Interviewer: What chemical problem does this site pose?

Designer: The target, a surface-adhesin protein E-like domain-containing protein from Brevundimonas, offers strands bearing greasy side chains, bordered by loops with arginines and exposed backbone. A binder has to cover the greasy part while satisfying the polar groups around it. All the structures and binding effects here come from computation, not measurement.

Interviewer: The target sequence is MLAILLAAALQTTAPQPDDHDLVLSSVGRFAVFADRTSLERDGEMVTIRALQVVEPGFEAGGRAYAGGWSNWRFDCAARTGDRLDFASLAEDGTEGPATPDSTPPAPVSPGGDMGDLFDIACAGARSEAETVTSVTAAVSRGRALLAELDGPGPTD

The starting design, a 66-residue minibinder, is MRRRNMSKREQLKELFERIIAQLYFSPGGFEDYTGKDPEEMSEEELEAFLRQFPQLEEELEEILSQ

This is the structural model for those sequences.
């Protein structure tokens, strides 16, 4: 009955192609890109993946990363956000397994990473918003933006 | 990298690395867990640490039942 569908599902587990619609959301601790190709709506609830890009040389727990994917669910009426899961992005572009997030939904303040992401998910990006079409491009661009933003040293 | 059949200890260490990354990328704040080195932790220590995270419960139980 479903053997063909199972085979098709297995074929879709290969690494994703470089065909994204990644819109720059904010730059601060991370350069954050909202992946509009992942956007799903169910009434007032919207889910969207966000890619958080970190500076070169970043390590956590002794392991190097280029960033991480957070899968968000926003209640656009209540103005709350809930991170559903997280998957690391290695320096070589490999996406790690998703780990569920148990943090309960919380209010989204205007501004900052969460507020900017909420606005894109619920209201759409501004017409002049910067976009890239691949994860590789997002990492490269995000790191350039982080270097321009960061602080006291020439090697930010 | 080539090991397809990871030991229980290796699976626990990988789960440790995943949760540490999740915490570093958390939006509500940044907790410093750099005082934890999974290479110096026993399986029992790794298990005790990992039990603090309800989101890992199913996967941790699966690893420990092997």
């Amino acid at each position: 009955m479903l053997a063909i569908l199972l085979a098709a599902a297995l074929q879709t587990t290969a690494p994703q192609p470089d065909d994204h619609d990644l819109v720059l959301s904010s730059v601060g601790r991370f350069a954050v890109f909202a992946d509009r190709t992942s956007l799903e709506r169910d009434g007032e609830m919207v889910t969207i993946r966000a890619l958080q890009v970190v500076e070169p040389g970043f390590e956590a727990g002794g392991r190097a990363y280029a960033g991480g994917w957070s899968n968000w669910r926003f209640d656009c009426a209540a103005r709350t956000g809930d991170r559903l899961d997280f998957a690391s992005l290695a320096e070589d572009g490999t996406e790690g397994p998703a780990t569920p997030d148990s943090t309960p939904p919380a209010p989204v303040s205007p501004g900052g990473d969460m507020g900017d992401l909420f606005d894109i998910a619920c209201a759409g990006a501004r017409s002049e918003a910067e976009t890239v079409t691949s994860v590789t491009a997002a990492v490269s661009r995000g790191r350039a933006l982080l270097a321009e933003l960061d602080g006291p040293g020439p090697t930010d | 990298m080539r090991r397809r059949n990871m030991s229980k200890r290796e699976q626990l260490k990988e789960l440790f690395e995943r949760i540490i990354a999740q915490l570093y990328f958390s939006p509500g704040g940044f907790e410093d867990y750099t005082g934890k080195d999974p290479e110096e932790m026993s399986e029992e220590e790794l298990e005790a640490f990992l039990r603090q995270f309800p989101q890992l419960e199913e996967e941790l139980e699966e690893i420990l039942s092997q």

How do they meet?

Designer: Mostly through the binder's first helix and the loop after it. Binder F25 lies among target F30, Q52, V54, F58, G67 and F86, while binder E17 pairs with target R63 and binder R18 reaches target P97 and T99.

Interviewer: The first trial mutates the binder with Y24E in the helix and L56F in a loop. What happens?

Designer: The modelled interaction gets much weaker, and no reliable pose emerges. Y24 rests against target F58, whereas L56 only grazes target T99. Trading an aromatic ring for a charge may be costly there, but the two mutations can't be separated.

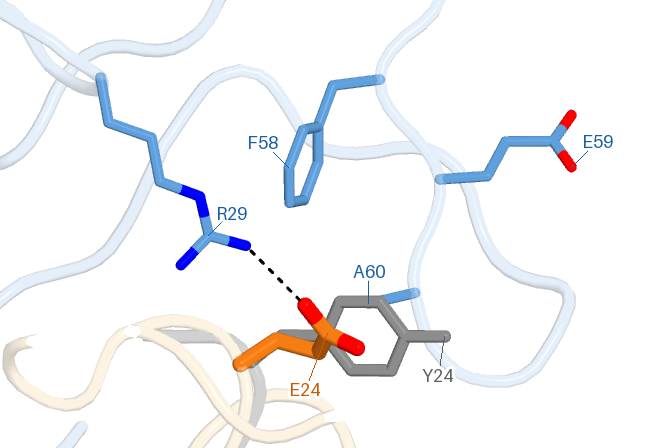
Y24E near target R29, F58, E59 and A60, with the old side chain gray, the new one orange and target residues blue. The close-ups each come from a single predicted structure, whose polar contacts are dashed; the description keeps to bonds found in a majority of the models.

Interviewer: What about E17H with Q55M?

Designer: This pair is predicted to bind more tightly and becomes the running best. H17 gives up the salt bridge to target R63 but still leans on it, and its backbone hydrogen-bonds to target Y65. Binder E14 takes over the salt bridge, which may explain why the loss is affordable. M55 stays against target P100 but loses the hydrogen bond to S102.

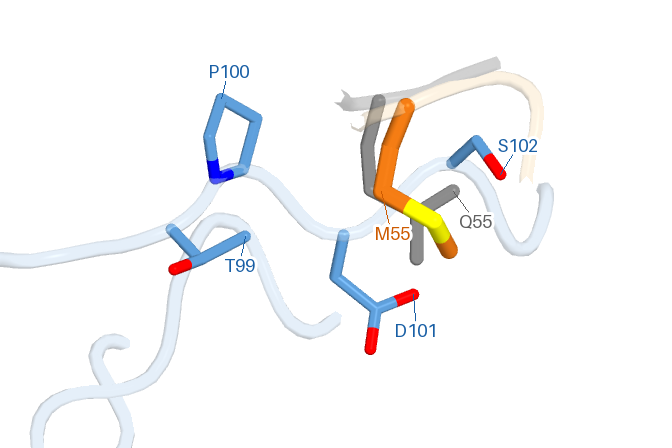
Q55M beside target T99, P100, D101 and S102.

Interviewer: And R18Y with A21G, both in the helix?

Designer: The design is far less likely to bind, by the model, and has no dependable placement. The mutations remove the arginine that hydrogen-bonds to target T99 and the methyl group touching target Y65 and F86. Glycine may also loosen the helix.

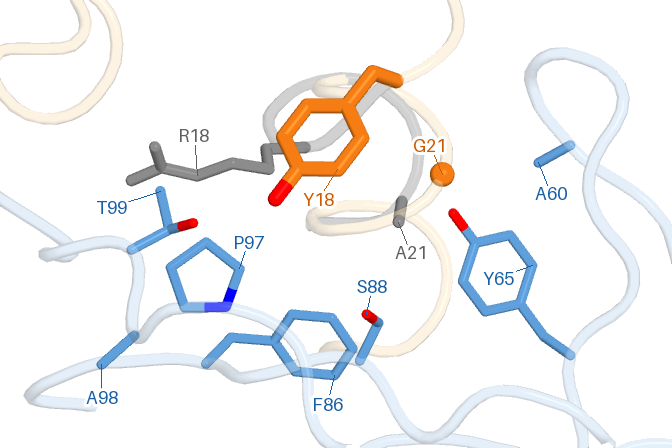
R18Y and A21G with target Y65, F86, P97 and T99.

Interviewer: How do E14D and F25I fare?

Designer: They are predicted to destabilize the complex. The shorter D14 loses the salt bridge to target R63. I25 still meets target V54, F58, G67 and F86 and adds Y65, but no longer packs against F30 or Q52. A branched side chain probably fills this hollow less well than a flat ring.

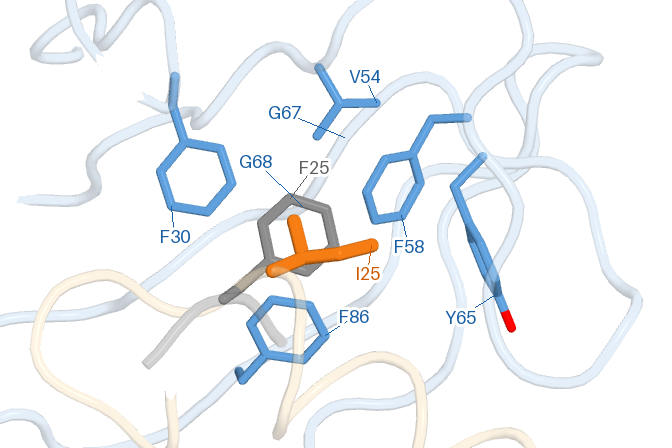
F25I among target F30, V54, F58, Y65 and F86.

Interviewer: Next, E14K and Y24W?

Designer: That variant is predicted to bind much more weakly. W24 keeps the tyrosine's contacts and adds target F30, but K14 has no lasting partner. I suspect the charge reversal, which replaces an acid paired with target R63 by a like charge.

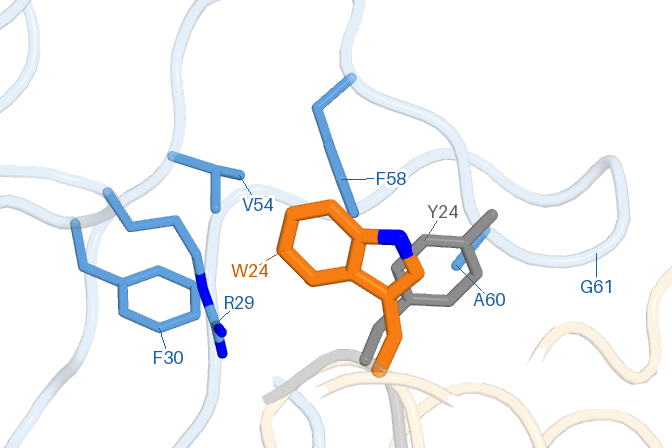
Y24W near target R29, F30, F58 and A60.

Interviewer: What follows from E14R with F25K?

Designer: The modelled interaction weakens sharply, with no trustworthy pose. Position 14 again loses the acid that pairs with target R63, and a charged lysine replaces the ring in the greasy hollow. Either could do the damage.

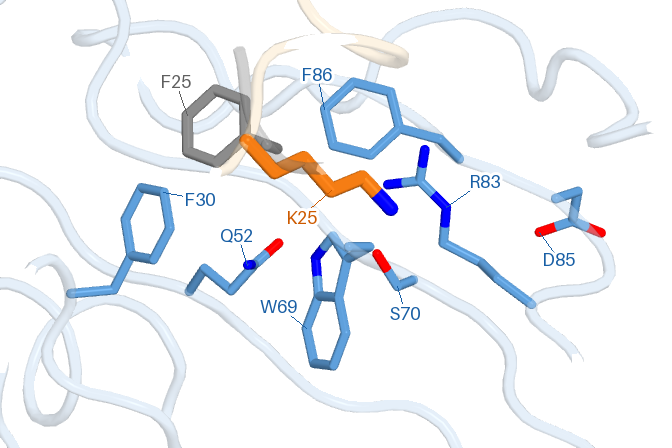
F25K near target F30, Q52, R83 and F86, with the variant laid onto the earlier design's pose.

Interviewer: And Q22R with M55A?

Designer: Predicted binding is about unchanged, so the running best stays. R22 preserves the glutamine's contacts and reaches target D101, but brings its charge close to target R83, so gain and cost may cancel. A55 still touches target P100, suggesting methionine's length adds little.

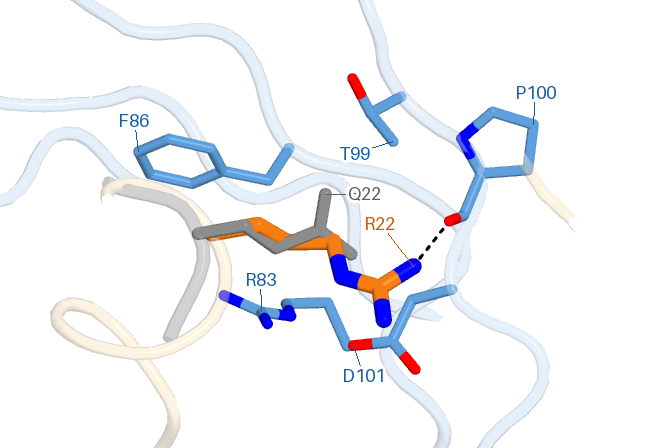
Q22R with target R83, F86, T99, P100 and D101.

Interviewer: What do the loop mutations G29D and T34E do?

Designer: They make the design less likely to bind, by the model. Binder G29 and T34 only brush target R29 and G61, respectively, and neither acid finds a steady partner. Such faint contacts don't explain the result; the loop's shape may matter.

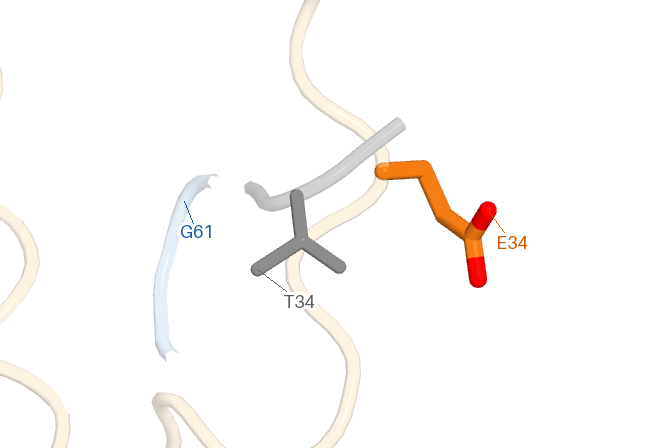
T34E near target G61.

Interviewer: How about R18K with F25Y?

Designer: They are predicted to destabilize the complex greatly, and no pose is convincing. Lysine keeps the charge but lacks the guanidinium group of R18, the residue that bonds to target T99. Tyrosine adds a hydroxyl, which may be hard to bury near target V54 and F58.

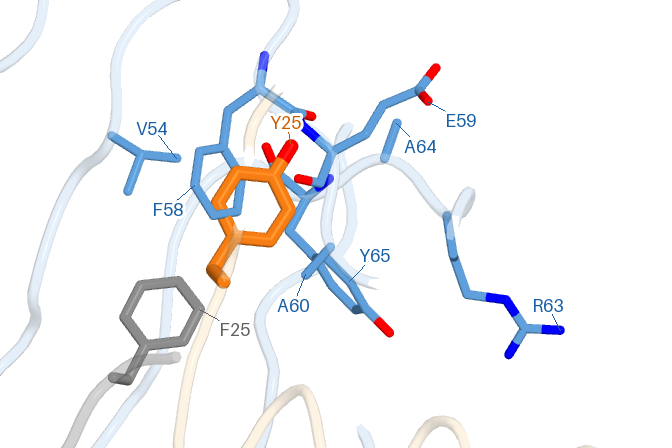
F25Y near target V54, F58 and Y65, with the variant laid onto the earlier design's pose.

Interviewer: And Y24F together with F25Y?

Designer: The modelled interaction is again far weaker, without a credible pose. In effect, a hydroxyl moves from the ring beside target F58 and A60 to the ring in the hollow. F25Y is shared with the previous trial, which makes it the likelier cause.

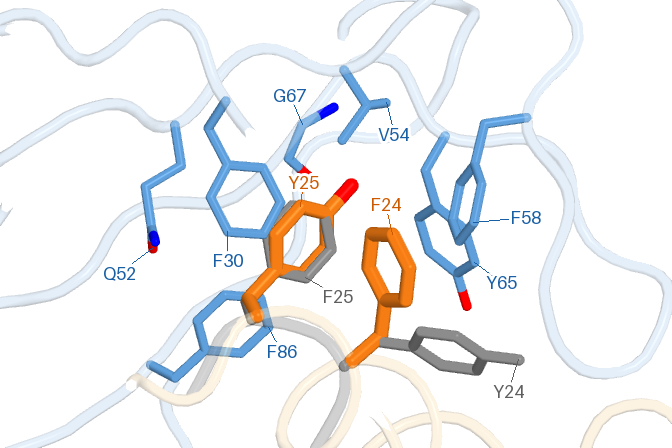
F25Y and Y24F with target F30, Q52, V54, F58 and F86.

Interviewer: What comes of Q22T with K36L?

Designer: The modelled interaction gets stronger, and both mutations enter the running best. T22 keeps its backbone bond to target R83 and its packing against F86 and T99, though the bond to target P100 goes. L36 just skims target G61, where lysine had no steady contact, and binder A21 eases away from target Y65 and F86. The contacts don't explain the gain.

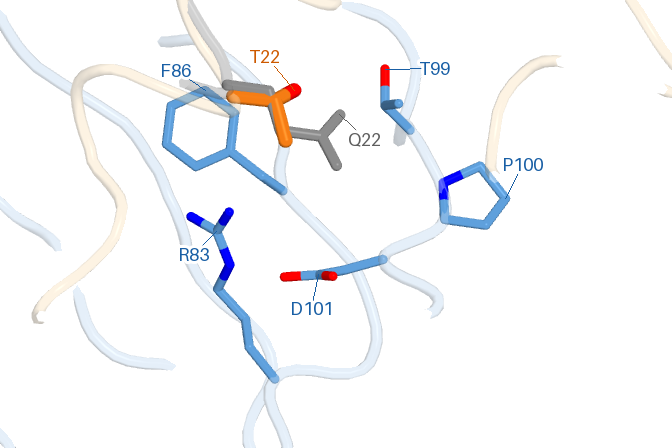
Q22T beside target R83, F86, T99 and P100.

Interviewer: Then R18L with P27A?

Designer: Much weaker binding is predicted. L18 still meets target P97 but can't make arginine's hydrogen bonds to T99 and the A98 backbone. In the binder's loop, A27 loses proline's contact with target W72. The backbone bonds from binder T22 and F25 to target R83 also disappear, so the disturbance seems to spread.

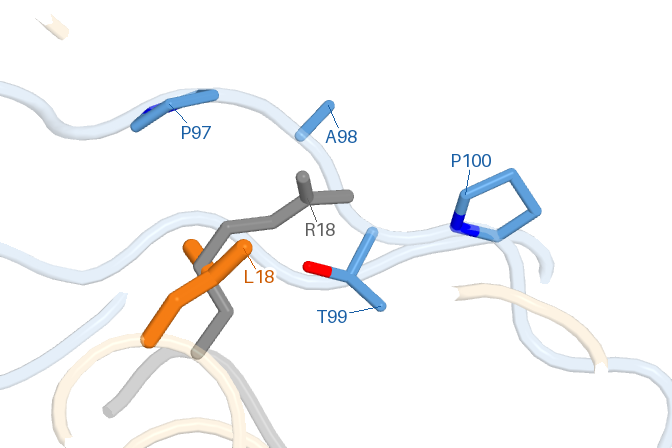
R18L against target P97, A98, T99 and P100.

Interviewer: What about R18H with F30T, in the binder's helix and loop?

Designer: By the model, that design is much less likely to bind. H18 hydrogen-bonds to target T99 but loses P97 and A98, so arginine's reach may matter. Neither residue at binder position 30 holds a target contact, though threonine could alter the loop.

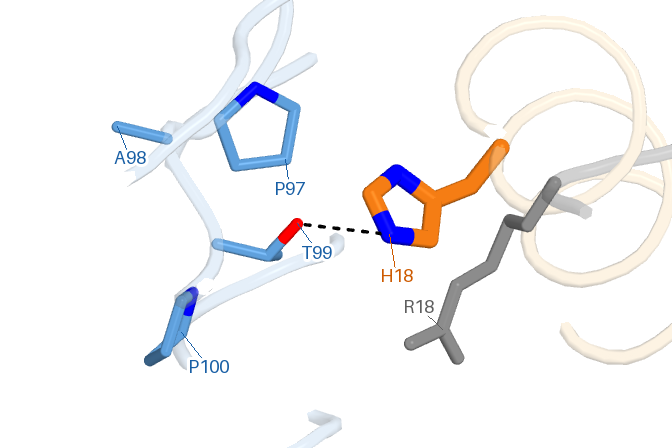
R18H against target P97, A98, T99 and P100.

Interviewer: And binder F30Y with M55N?

Designer: These are predicted to stabilize the complex, giving a new running best. Y30 lies against target R29, a pairing that suits an aromatic ring and an arginine. N55 hydrogen-bonds to the backbone of target P100, which methionine by now hardly touches. Binder H17 also gains a hydrogen bond to target R63, and binder L56 settles onto target T99. Neither mutation can take the credit alone.

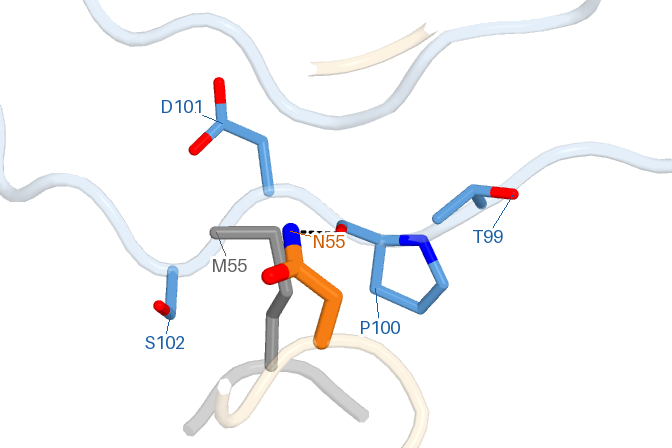
M55N beside target T99, P100, D101 and S102.

Interviewer: How does E14L with F25Y turn out?

Designer: It is predicted to bind far more weakly, with no reliable pose. Leucine can't form the salt bridge to target R63. F25Y has now fared badly with three different partners, which suggests the hollow has no place for its hydroxyl.

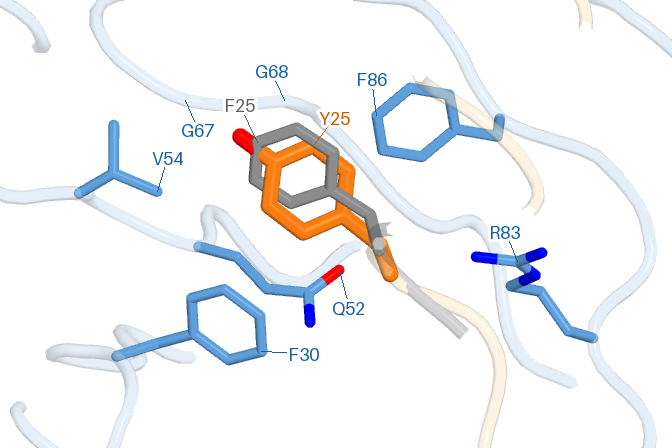
F25Y among target F30, Q52, V54, G67 and F86.

Interviewer: And F25V with L36Q?

Designer: The modelled interaction becomes much weaker, and the binder's position is uncertain. L36 has only a faint contact with target G61 to lose, whereas F25 spans the hollow from target F30 to F86. Valine is probably too small to replace it.

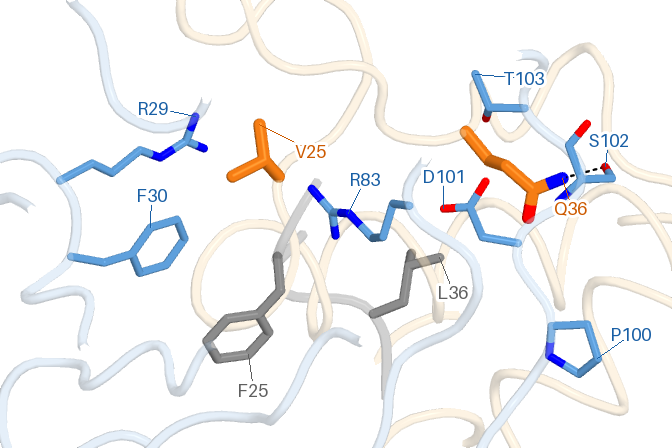
F25V and L36Q with target R29, F30, R83 and P100.

Interviewer: What do H17W and R18N bring?

Designer: Weaker predicted binding. W17 stays against target G61 and R63, trading the hydrogen bond to R63 for one to the G61 backbone. The short N18 scarcely reaches target P97 and T99, again pointing to a need for arginine's length and hydrogen bonds. Binder F25 also loses target F58.

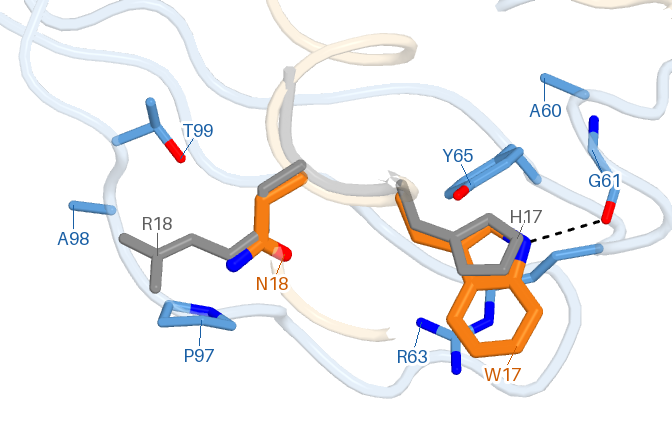
H17W and R18N with target G61, R63, P97 and T99.

Interviewer: How about A21L with Y24W?

Designer: The modelled interaction holds about steady, and neither mutation is carried forward. L21 packs against target A60, Y65 and F86, and W24 adds target V54. But binder F25 and S26 lose their hydrogen bonds to target R83, perhaps offsetting the extra packing. Since W24 is tolerated here, E14K looks more responsible for that earlier loss.

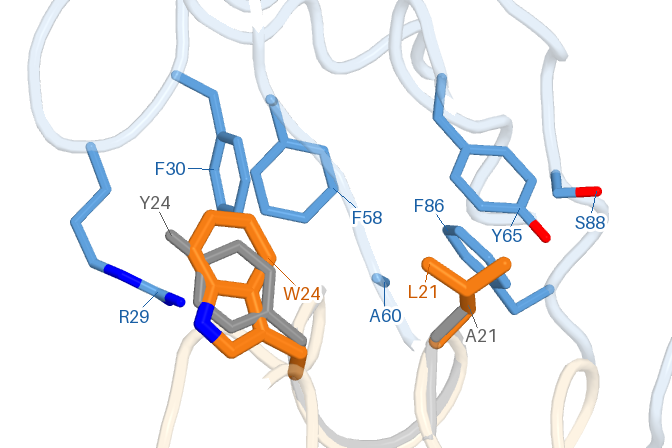
Y24W and A21L with target F30, F58, A60, Y65 and F86.

Interviewer: And H17F with A21W?

Designer: The pair is predicted to destabilize the complex severely. F17 can't make histidine's hydrogen bond to target R63. W21 gains contacts with target F58, A60, Y65 and F86, but binder I20, F25 and T34 lose theirs with target A60, F58 and G61, respectively. The bulky ring may crowd its neighbours out.

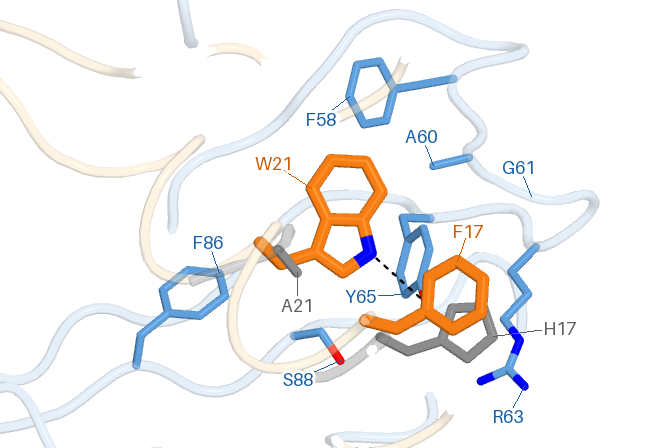
H17F and A21W with target F58, A60, R63, Y65 and F86.

Interviewer: Which design is best overall?

Designer: The one carrying E17H, Q22T, F30Y, K36L and Q55N. It is predicted to bind far more tightly than the start, with a confidently modelled interface.

Its sequence is MRRRNMSKREQLKELFHRIIATLYFSPGGYEDYTGLDPEEMSEEELEAFLRQFPNLEEELEEILSQ

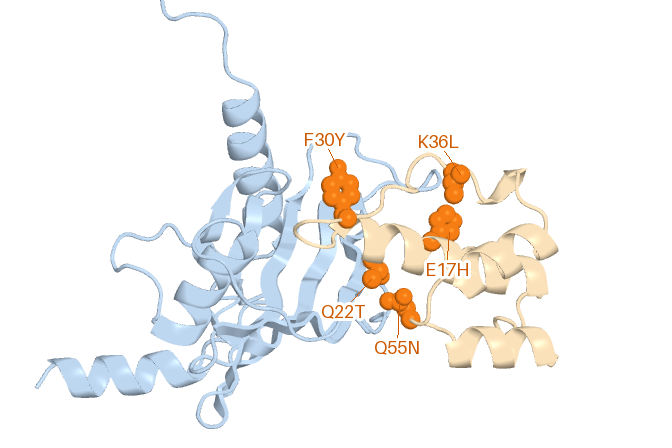
The whole final complex, with the target pale blue, the binder pale orange and side chains that differ from the start as orange spheres.

Interviewer: So what does this target want from a binder?

Designer: Every trial pairs mutations, so single-position lessons are inferences. The predictions favor phenylalanine at binder position 25 in the greasy hollow, an aromatic ring at 24 beside target F58, arginine at 18 reaching target P97 to T99, and glutamate at 14 with histidine at 17 facing target R63. They favor keeping the hydrogen bonds from binder 22, 25 and 26 to target R83, and proline at 27 against target W72. Around the edge, the best design has threonine at 22, tyrosine at 30 on target R29, and asparagine at 55 bonding to the target's backbone.

They argue against a hydroxyl, a charge or a smaller side chain at 25, replacing R18 or E14, and acids at 29 and 34 together. At 21, they favor alanine and tolerate leucine, but disfavor the variants with glycine or tryptophan.